User: What is the target, and what are the starting sequences?

Model: It is a NIPSNAP family protein from Chloroflexota, possibly a single domain of it.

User: Here is the target sequence I have: MICFYSNQRKVNVIYELRIYECFAGKLSNLHDRFANHTMKLFEKQGITNIGYWVTDVGPNSNELTYILGFKDAAHRTKSWENFRNDPEWQKVFEESHADGIIVKNVRNQILIPTPYSPVK

And the starting nanobody, numbered sequentially: EVQLVESGGGLVQPGGSLRLSCTASGMTSNLYVMGWYRQAPGNQRELAATITNKGTTSYADSVKGRFTISRDKNTVYLQMNSLKPEDTAVYYCHLAEQPPDNPLELYWGQGTQVTVSS

Co-folded model of the target and the binder:
Amino acid sequence: MICFYSNQRKVNVIYELRIYECFAGKLSNLHDRFANHTMKLFEKQGITNIGYWVTDVGPNSNELTYILGFKDAAHRTKSWENFRNDPEWQKVFEESHADGIIVKNVRNQILIPTPYSPVK
Amino acid sequence: EVQLVESGGGLVQPGGSLRLSCTASGMTSNLYVMGWYRQAPGNQRELAATITNKGTTSYADSVKGRFTISRDKNTVYLQMNSLKPEDTAVYYCHLAEQPPDNPLELYWGQGTQVTVSS
Repeated sequence: MICFYSNQRKVNVIYELRIYECFAGKLSNLHDRFANHTMKLFEKQGITNIGYWVTDVGPNSNELTYILGFKDAAHRTKSWENFRNDPEWQKVFEESHADGIIVKNVRNQILIPTPYSPVK
Repeated sequence: EVQLVESGGGLVQPGGSLRLSCTASGMTSNLYVMGWYRQAPGNQRELAATITNKGTTSYADSVKGRFTISRDKNTVYLQMNSLKPEDTAVYYCHLAEQPPDNPLELYWGQGTQVTVSS
């Protein structure tokens, strides 16, 4: 199965870094939503979960940092569209906001790995 | 792309009422939540009230029983009764939606001043 690596070198895998800053007291709600629902729904739509972190030391501890992987830009666009239109996700979105808005601020970056990155 | 147009602020005496409105346009989906946040001078912006696209409401403890949030299509209203001097703030319309190419986008209005003074 060696040959599939050579054929996949033309694919520009991209990653998306996302940082969600929560309103006071809402970070646990966000963790529950991701742990119980969102990560599975991402995989359902072909979005790759790379990693999820909390800030241990930094300027803001009330946030979730995570990285997703996509095959390319077109795959990213279609995957988000499919995710948004998934009725299961729409139910989760509504239910998670029954006690107010969770996320105060979102920052993101679309990333391409360097040649030396262990994650390619 | 999303635009929020706020109105209804002003000057009122303690015990008075005001009604804020916010009309949203340019949303790319029906998966969104709107709300009102407020910021007094020297303070951080804080929640007043929210409403989901299915009509579920939430309120800060400081305004429960006095403020009512409601929605008519893309316009959200905040009815503010029994106003107190501590309600003096800039009130911001807020919208969170999930557009086609991003799991979450956040928007803020320019704000409308509410002043409660004797």

Where is the site?

Model: It spans target helices bearing W80, R84, W89, F93, E94 and H97, a loop with D99 to I101, and strand residues including R18 and V103 to V106. The structures and all effects on binding are computed, not measured.

User: What does the first candidate, T56H+N102Q, do?

Model: The modelled interface deteriorates. In the starting design, T56 in CDR2 hydrogen-bonds to target E94, and N102 in CDR3 to target R18. Longer side chains may disturb those bonds, but no reliable pose emerges to check.

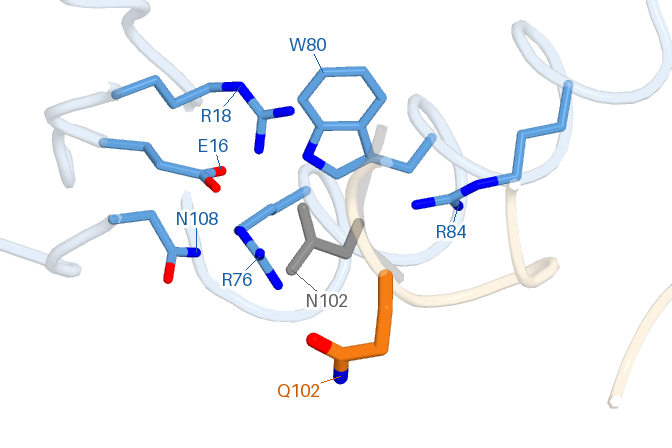
N102Q near target R18, R76 and W80, with old side chains gray, new ones orange and target residues blue. The close-ups each come from a single predicted structure, whose polar contacts are dashed; the description keeps to bonds found in a majority of the models.

User: And L31I+T57R+P100M?

Model: It also deteriorates, and its placement is uncertain. L31 in CDR1 originally lies against target Q90 and F93, T57 grazes target A98, and P100 shares a backbone hydrogen bond with target E81. Losing proline might loosen CDR3.

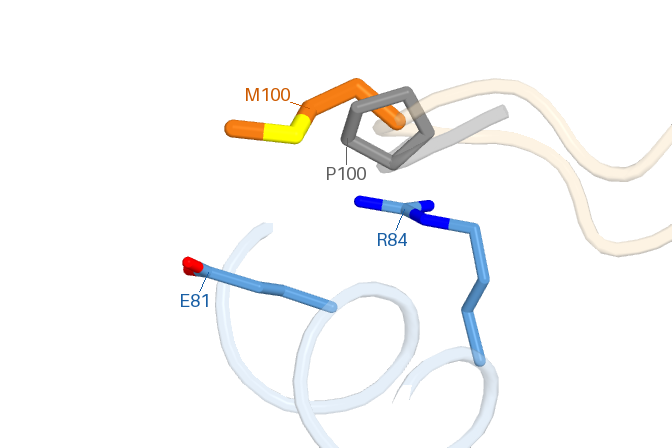
P100M beside target E81 and R84.

User: What about V33W+P103F?

Model: Again the modelled interface deteriorates, with no dependable pose. V33 ordinarily rests on target H97 and I101, and P103 on target R18 and W80. Aromatic rings may be too large for these spaces.

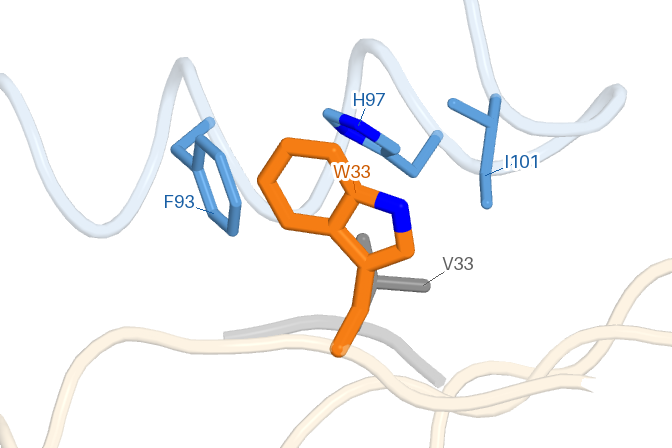
V33W beside target F93, H97 and I101.

User: How does T50Y+L104I fare?

Model: The modelled interface deteriorates, so the start remains the running best. There, T50 in CDR2 meets target I101, and L104 in CDR3 meets target V103 and V106. Added bulk or altered branching could spoil that fit, though the candidate cannot be placed reliably.

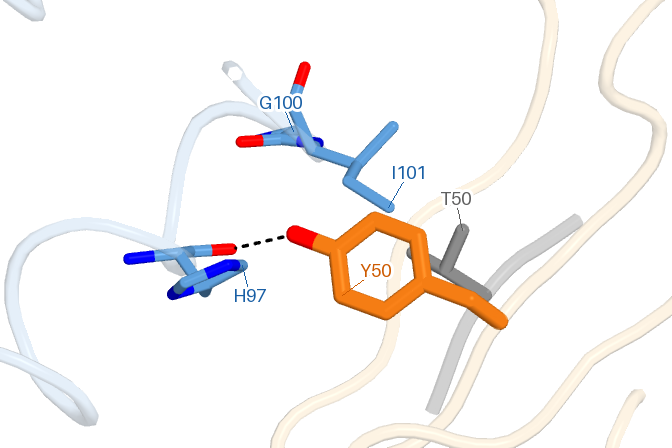
T50Y beside target H97, G100 and I101.

User: Next is T57V+Q98S.

Model: The modelled interface improves, making this the running best. Q98 in CDR3 lies against target F83, R84 and W89. The shorter serine keeps its hydrogen bond to target W89, adds a backbone-mediated one to R84 and touches F93. V57, like threonine, only brushes target A98, so serine is the likelier contributor.

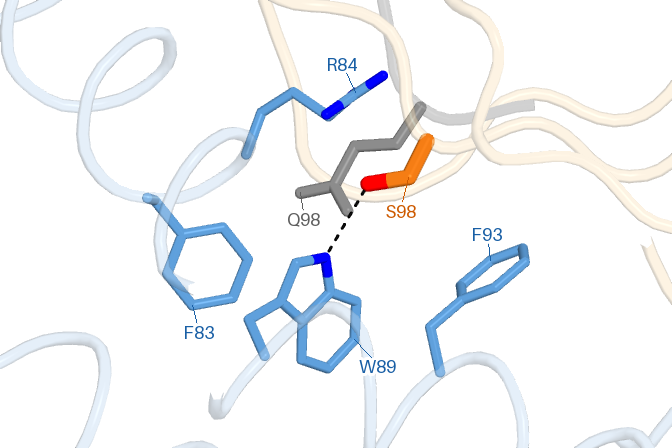
Q98S among target F83, R84, W89 and F93.

User: What happens with V33P+T52Y+A96S?

Model: The modelled interface deteriorates sharply, leaving no trustworthy pose. The candidate gives up the hydrogen bond from T52 in CDR2 to target E94, while proline may distort the backbone at position 33. A96 has only marginal contact to lose.

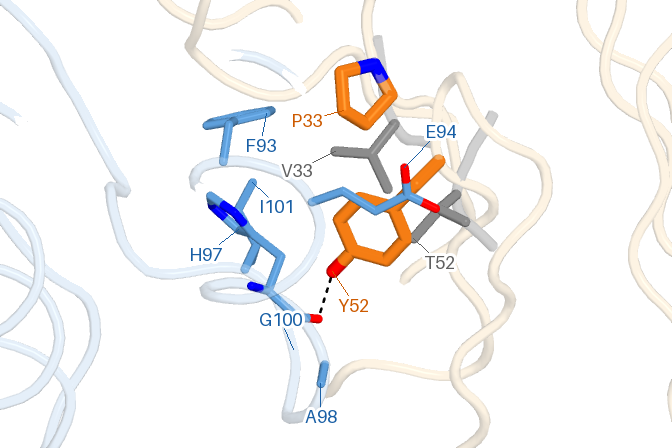
T52Y and V33P near target F93, E94, H97 and I101.

User: And S98V+L106P?

Model: It deteriorates. V98 touches target W89 and F93 but loses serine's hydrogen bonds. L106 in CDR3 covers target V103 through V106, whereas proline reaches only K104 and N105. Either loss could matter.

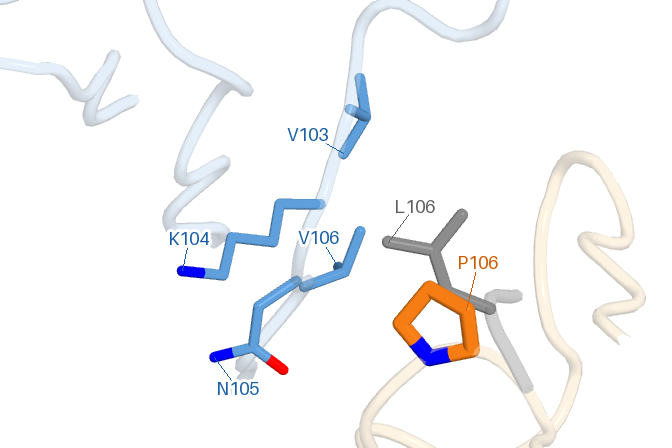
L106P beside target V103 to V106.

User: What does S58K do alone?

Model: The modelled interface improves greatly, and the mutation joins the running best. In CDR2, serine's hydrogen bond to target D99 becomes a salt bridge, and lysine also lies along target G100. Binder T50 and A96 gain contact with target I101. A long, positive side chain appears to suit this acidic loop.

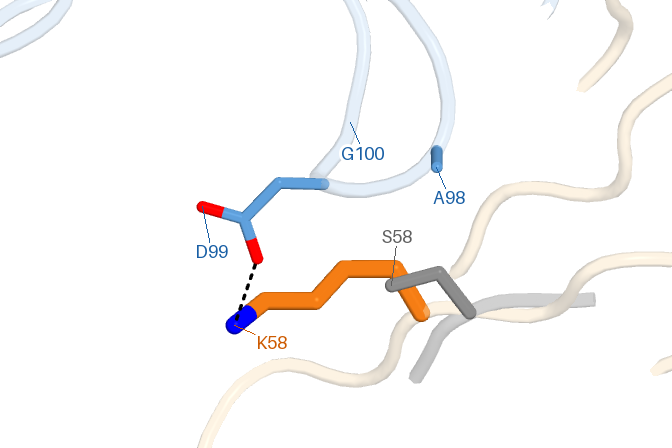
S58K beside target A98, D99 and G100.

User: How about T52R+P103L+L106I?

Model: A steep deterioration of the modelled interface follows, with no credible pose. The replaced residues all make contact: T52 with target E94 and H97, P103 with target R18, W80 and F83, and L106 with the strand around target N105. The cause cannot be singled out.

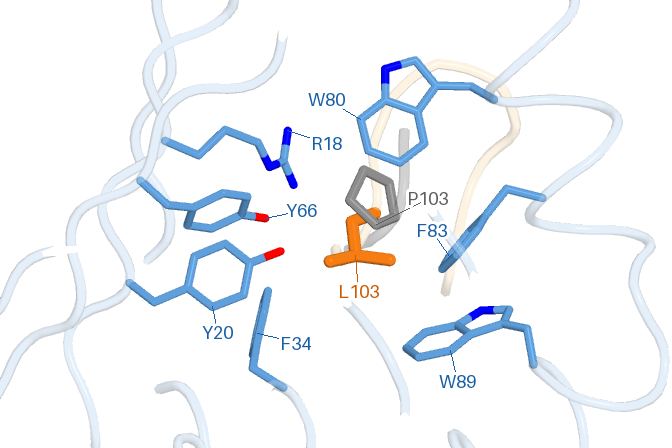
P103L near target R18, Y20, W80 and F83.

User: Then N30D+P99S+D101S?

Model: The modelled interface improves substantially, and all three are carried forward. N30 in CDR1 only grazes target R84, while aspartate forms a salt bridge with it. Binder positions 99 and 101 stay in faint contact, though binder N102 regains its hydrogen bond to target R18. Charge pairing is a plausible reason, but no mutation is isolated.

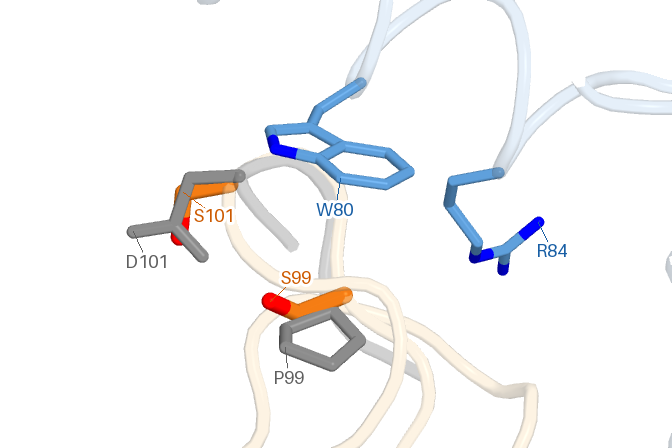
D101S and P99S near target W80 and R84.

User: What of E97Q+S101T+L106F?

Model: It deteriorates markedly. At the mutated CDR3 positions, Q97 still skims target F93, T101 adds a backbone hydrogen bond to target R76, and F106 keeps leucine's partners. The cost may lie elsewhere: binder V33 and T50 leave target I101, and T52 loses its bond to target E94.

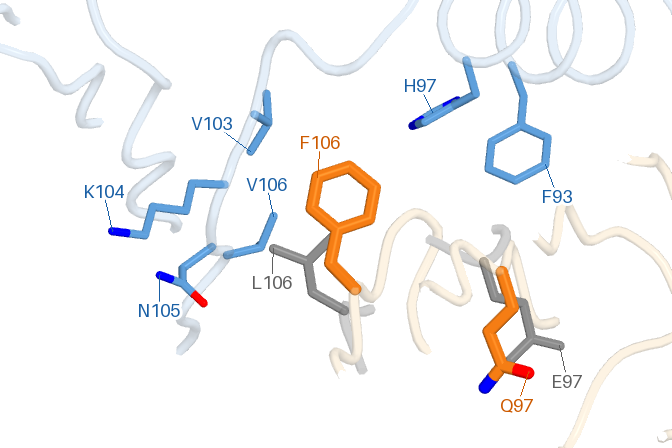
L106F and E97Q near target F93, H97 and V103 to V106.

User: And E97L alone?

Model: The modelled interface is essentially unchanged, and the running best keeps glutamate. Both side chains scarcely reach target F93, suggesting this position contributes little directly.

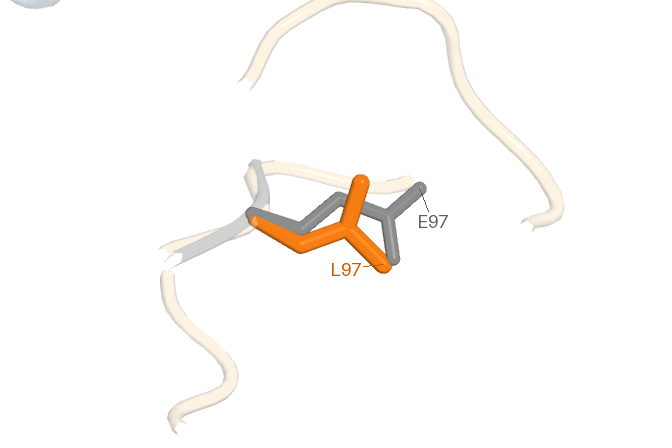
E97L, with no target residue close enough to show.

User: What does S29K+S98F give?

Model: The modelled interface deteriorates heavily. S29 in CDR1 hydrogen-bonds to target R84, but lysine makes no lasting contact, perhaps repelled by the like charge. F98 lies against target R84, W89 and F93, yet lacks serine's hydrogen bond to W89.

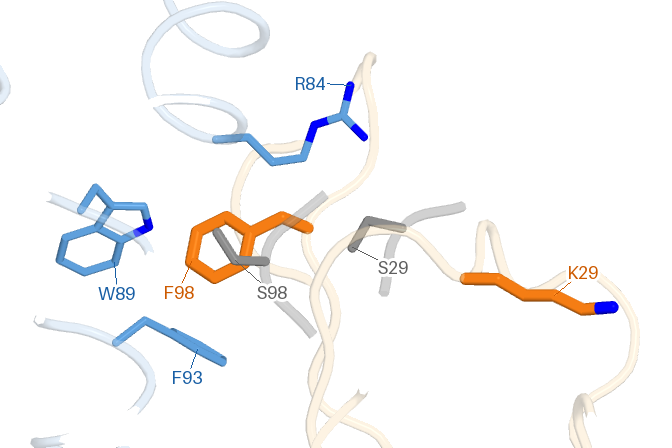
S98F and S29K near target R84, W89 and F93.

User: How does N102S+L106A do?

Model: It improves the modelled interface and becomes the running best. S102 preserves asparagine's hydrogen bond to target R18. A106 retains only target N105 among leucine's partners, but binder H94 now touches target F23 and bonds to the backbone of target V103. Smaller side chains may let CDR3 settle closer.

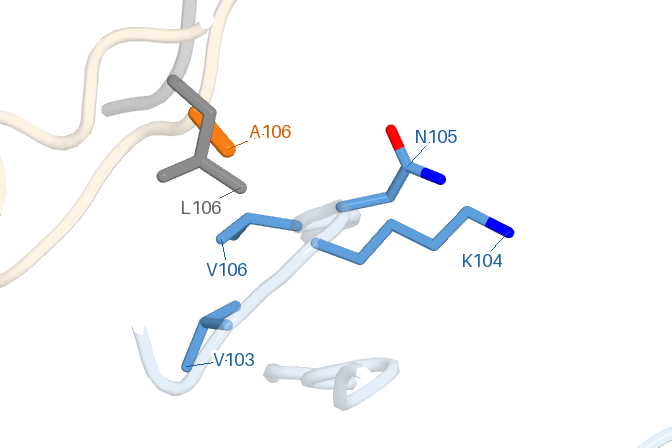
L106A beside target V103 to V106.

User: And M34Y+T52K+K54F?

Model: The modelled interface deteriorates considerably. K52 replaces threonine's hydrogen bond with a salt bridge to target E94 and a bond to its backbone. However, F54 loses lysine's hold on E94, and binder N53 loses its backbone bond there too. Y34, like methionine, hardly touches target I101. The new charge pair may not offset a disrupted CDR2.

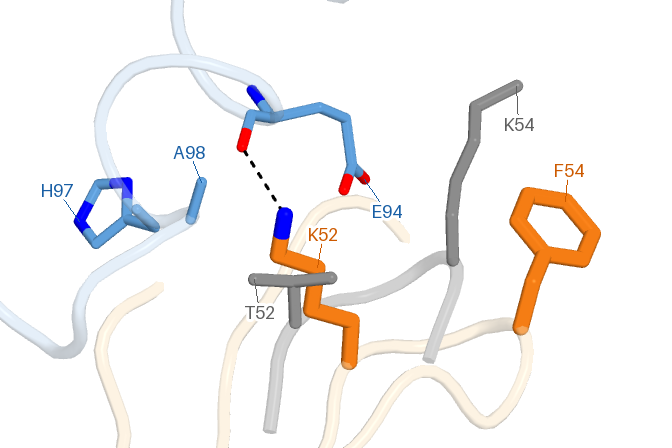
T52K and K54F near target E94, H97 and A98.

User: What about S102V+A106Q?

Model: Here the deterioration of the modelled interface is large. Valine lacks the hydroxyl that bonds S102 to target R18. Q106 shifts from alanine's partner, target N105, to bond with the backbone of target V103, while binder H94 loses that same bond and its contact with target F23. Glutamine may be displacing the histidine.

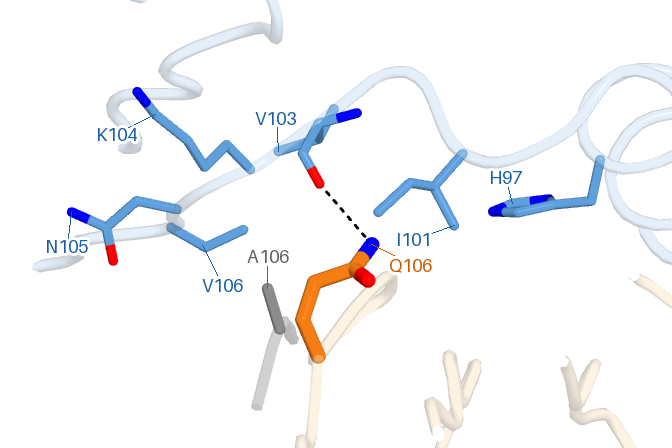
A106Q near target I101 and V103 to V106.

User: What does S29D do?

Model: The modelled interface deteriorates, although serine's hydrogen bond to target R84 becomes a salt bridge. The contacts don't explain this. Possibly, with binder D30 already paired to that arginine, an adjacent negative charge costs more than it returns.

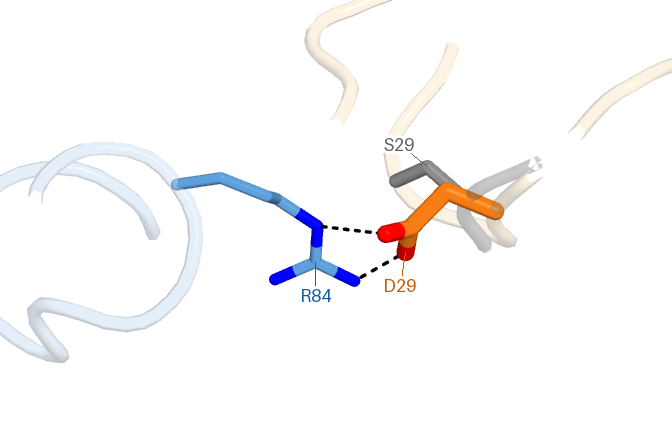
S29D beside target R84.

User: And T52V+P103L?

Model: The modelled interface deteriorates badly, and the pose shifts. V52 cannot make threonine's hydrogen bond to target E94. L103 leaves proline's place against target R18, W80 and F83, only brushing V106. Binder S29 and D30 also lose their bonds to target R84.

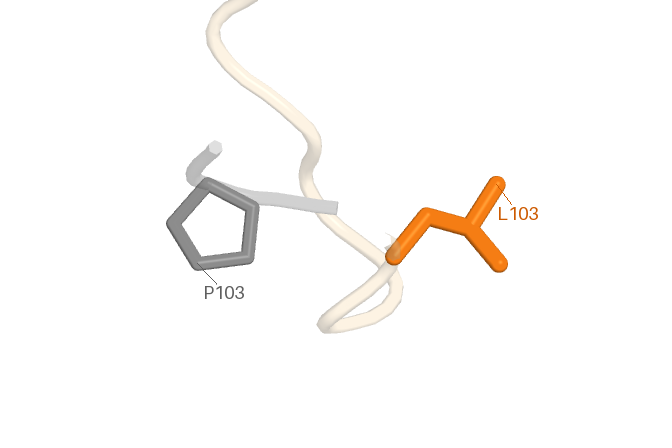
P103L, with the previous binder overlaid on the new pose and no target residue near enough to show.

User: Which design is best overall?

Model: The one reached with N102S+L106A, which carries N30D+T57V+S58K+Q98S+P99S+D101S+N102S+L106A. Its modelled interface is greatly improved over the start and is predicted with confidence.

Its sequence is: EVQLVESGGGLVQPGGSLRLSCTASGMTSDLYVMGWYRQAPGNQRELAATITNKGTVKYADSVKGRFTISRDKNTVYLQMNSLKPEDTAVYYCHLAESSPSSPLEAYWGQGTQVTVSS

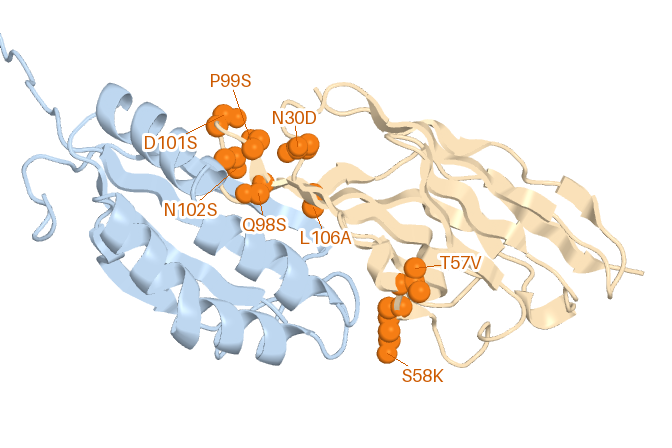
The final complex, with the target pale blue, the binder pale orange and mutated side chains as orange spheres.

User: So what does this target want from a binder?

Model: The predictions favor opposite charges at specific places: binder K58 against target D99, the clearest single gain, and binder D30 against target R84. They also favor small hydrogen-bonding side chains, with S29 at target R84, T52 at target E94, S98 at target W89 and S102 at target R18.

Nonpolar contact comes from binder L31 and V33 on target F93, P103 on target W80 and F83, and L104 on target Y20, V103 and V106. A small alanine at binder position 106 seems to leave room for binder H94.

The predictions disfavor candidates with bulky residues at binder positions 33, 50 or 98, or without T52 or P103, though those mutations always come with others. They also argue against aspartate at 29 beside D30: an extra salt bridge does not guarantee a better modelled interface.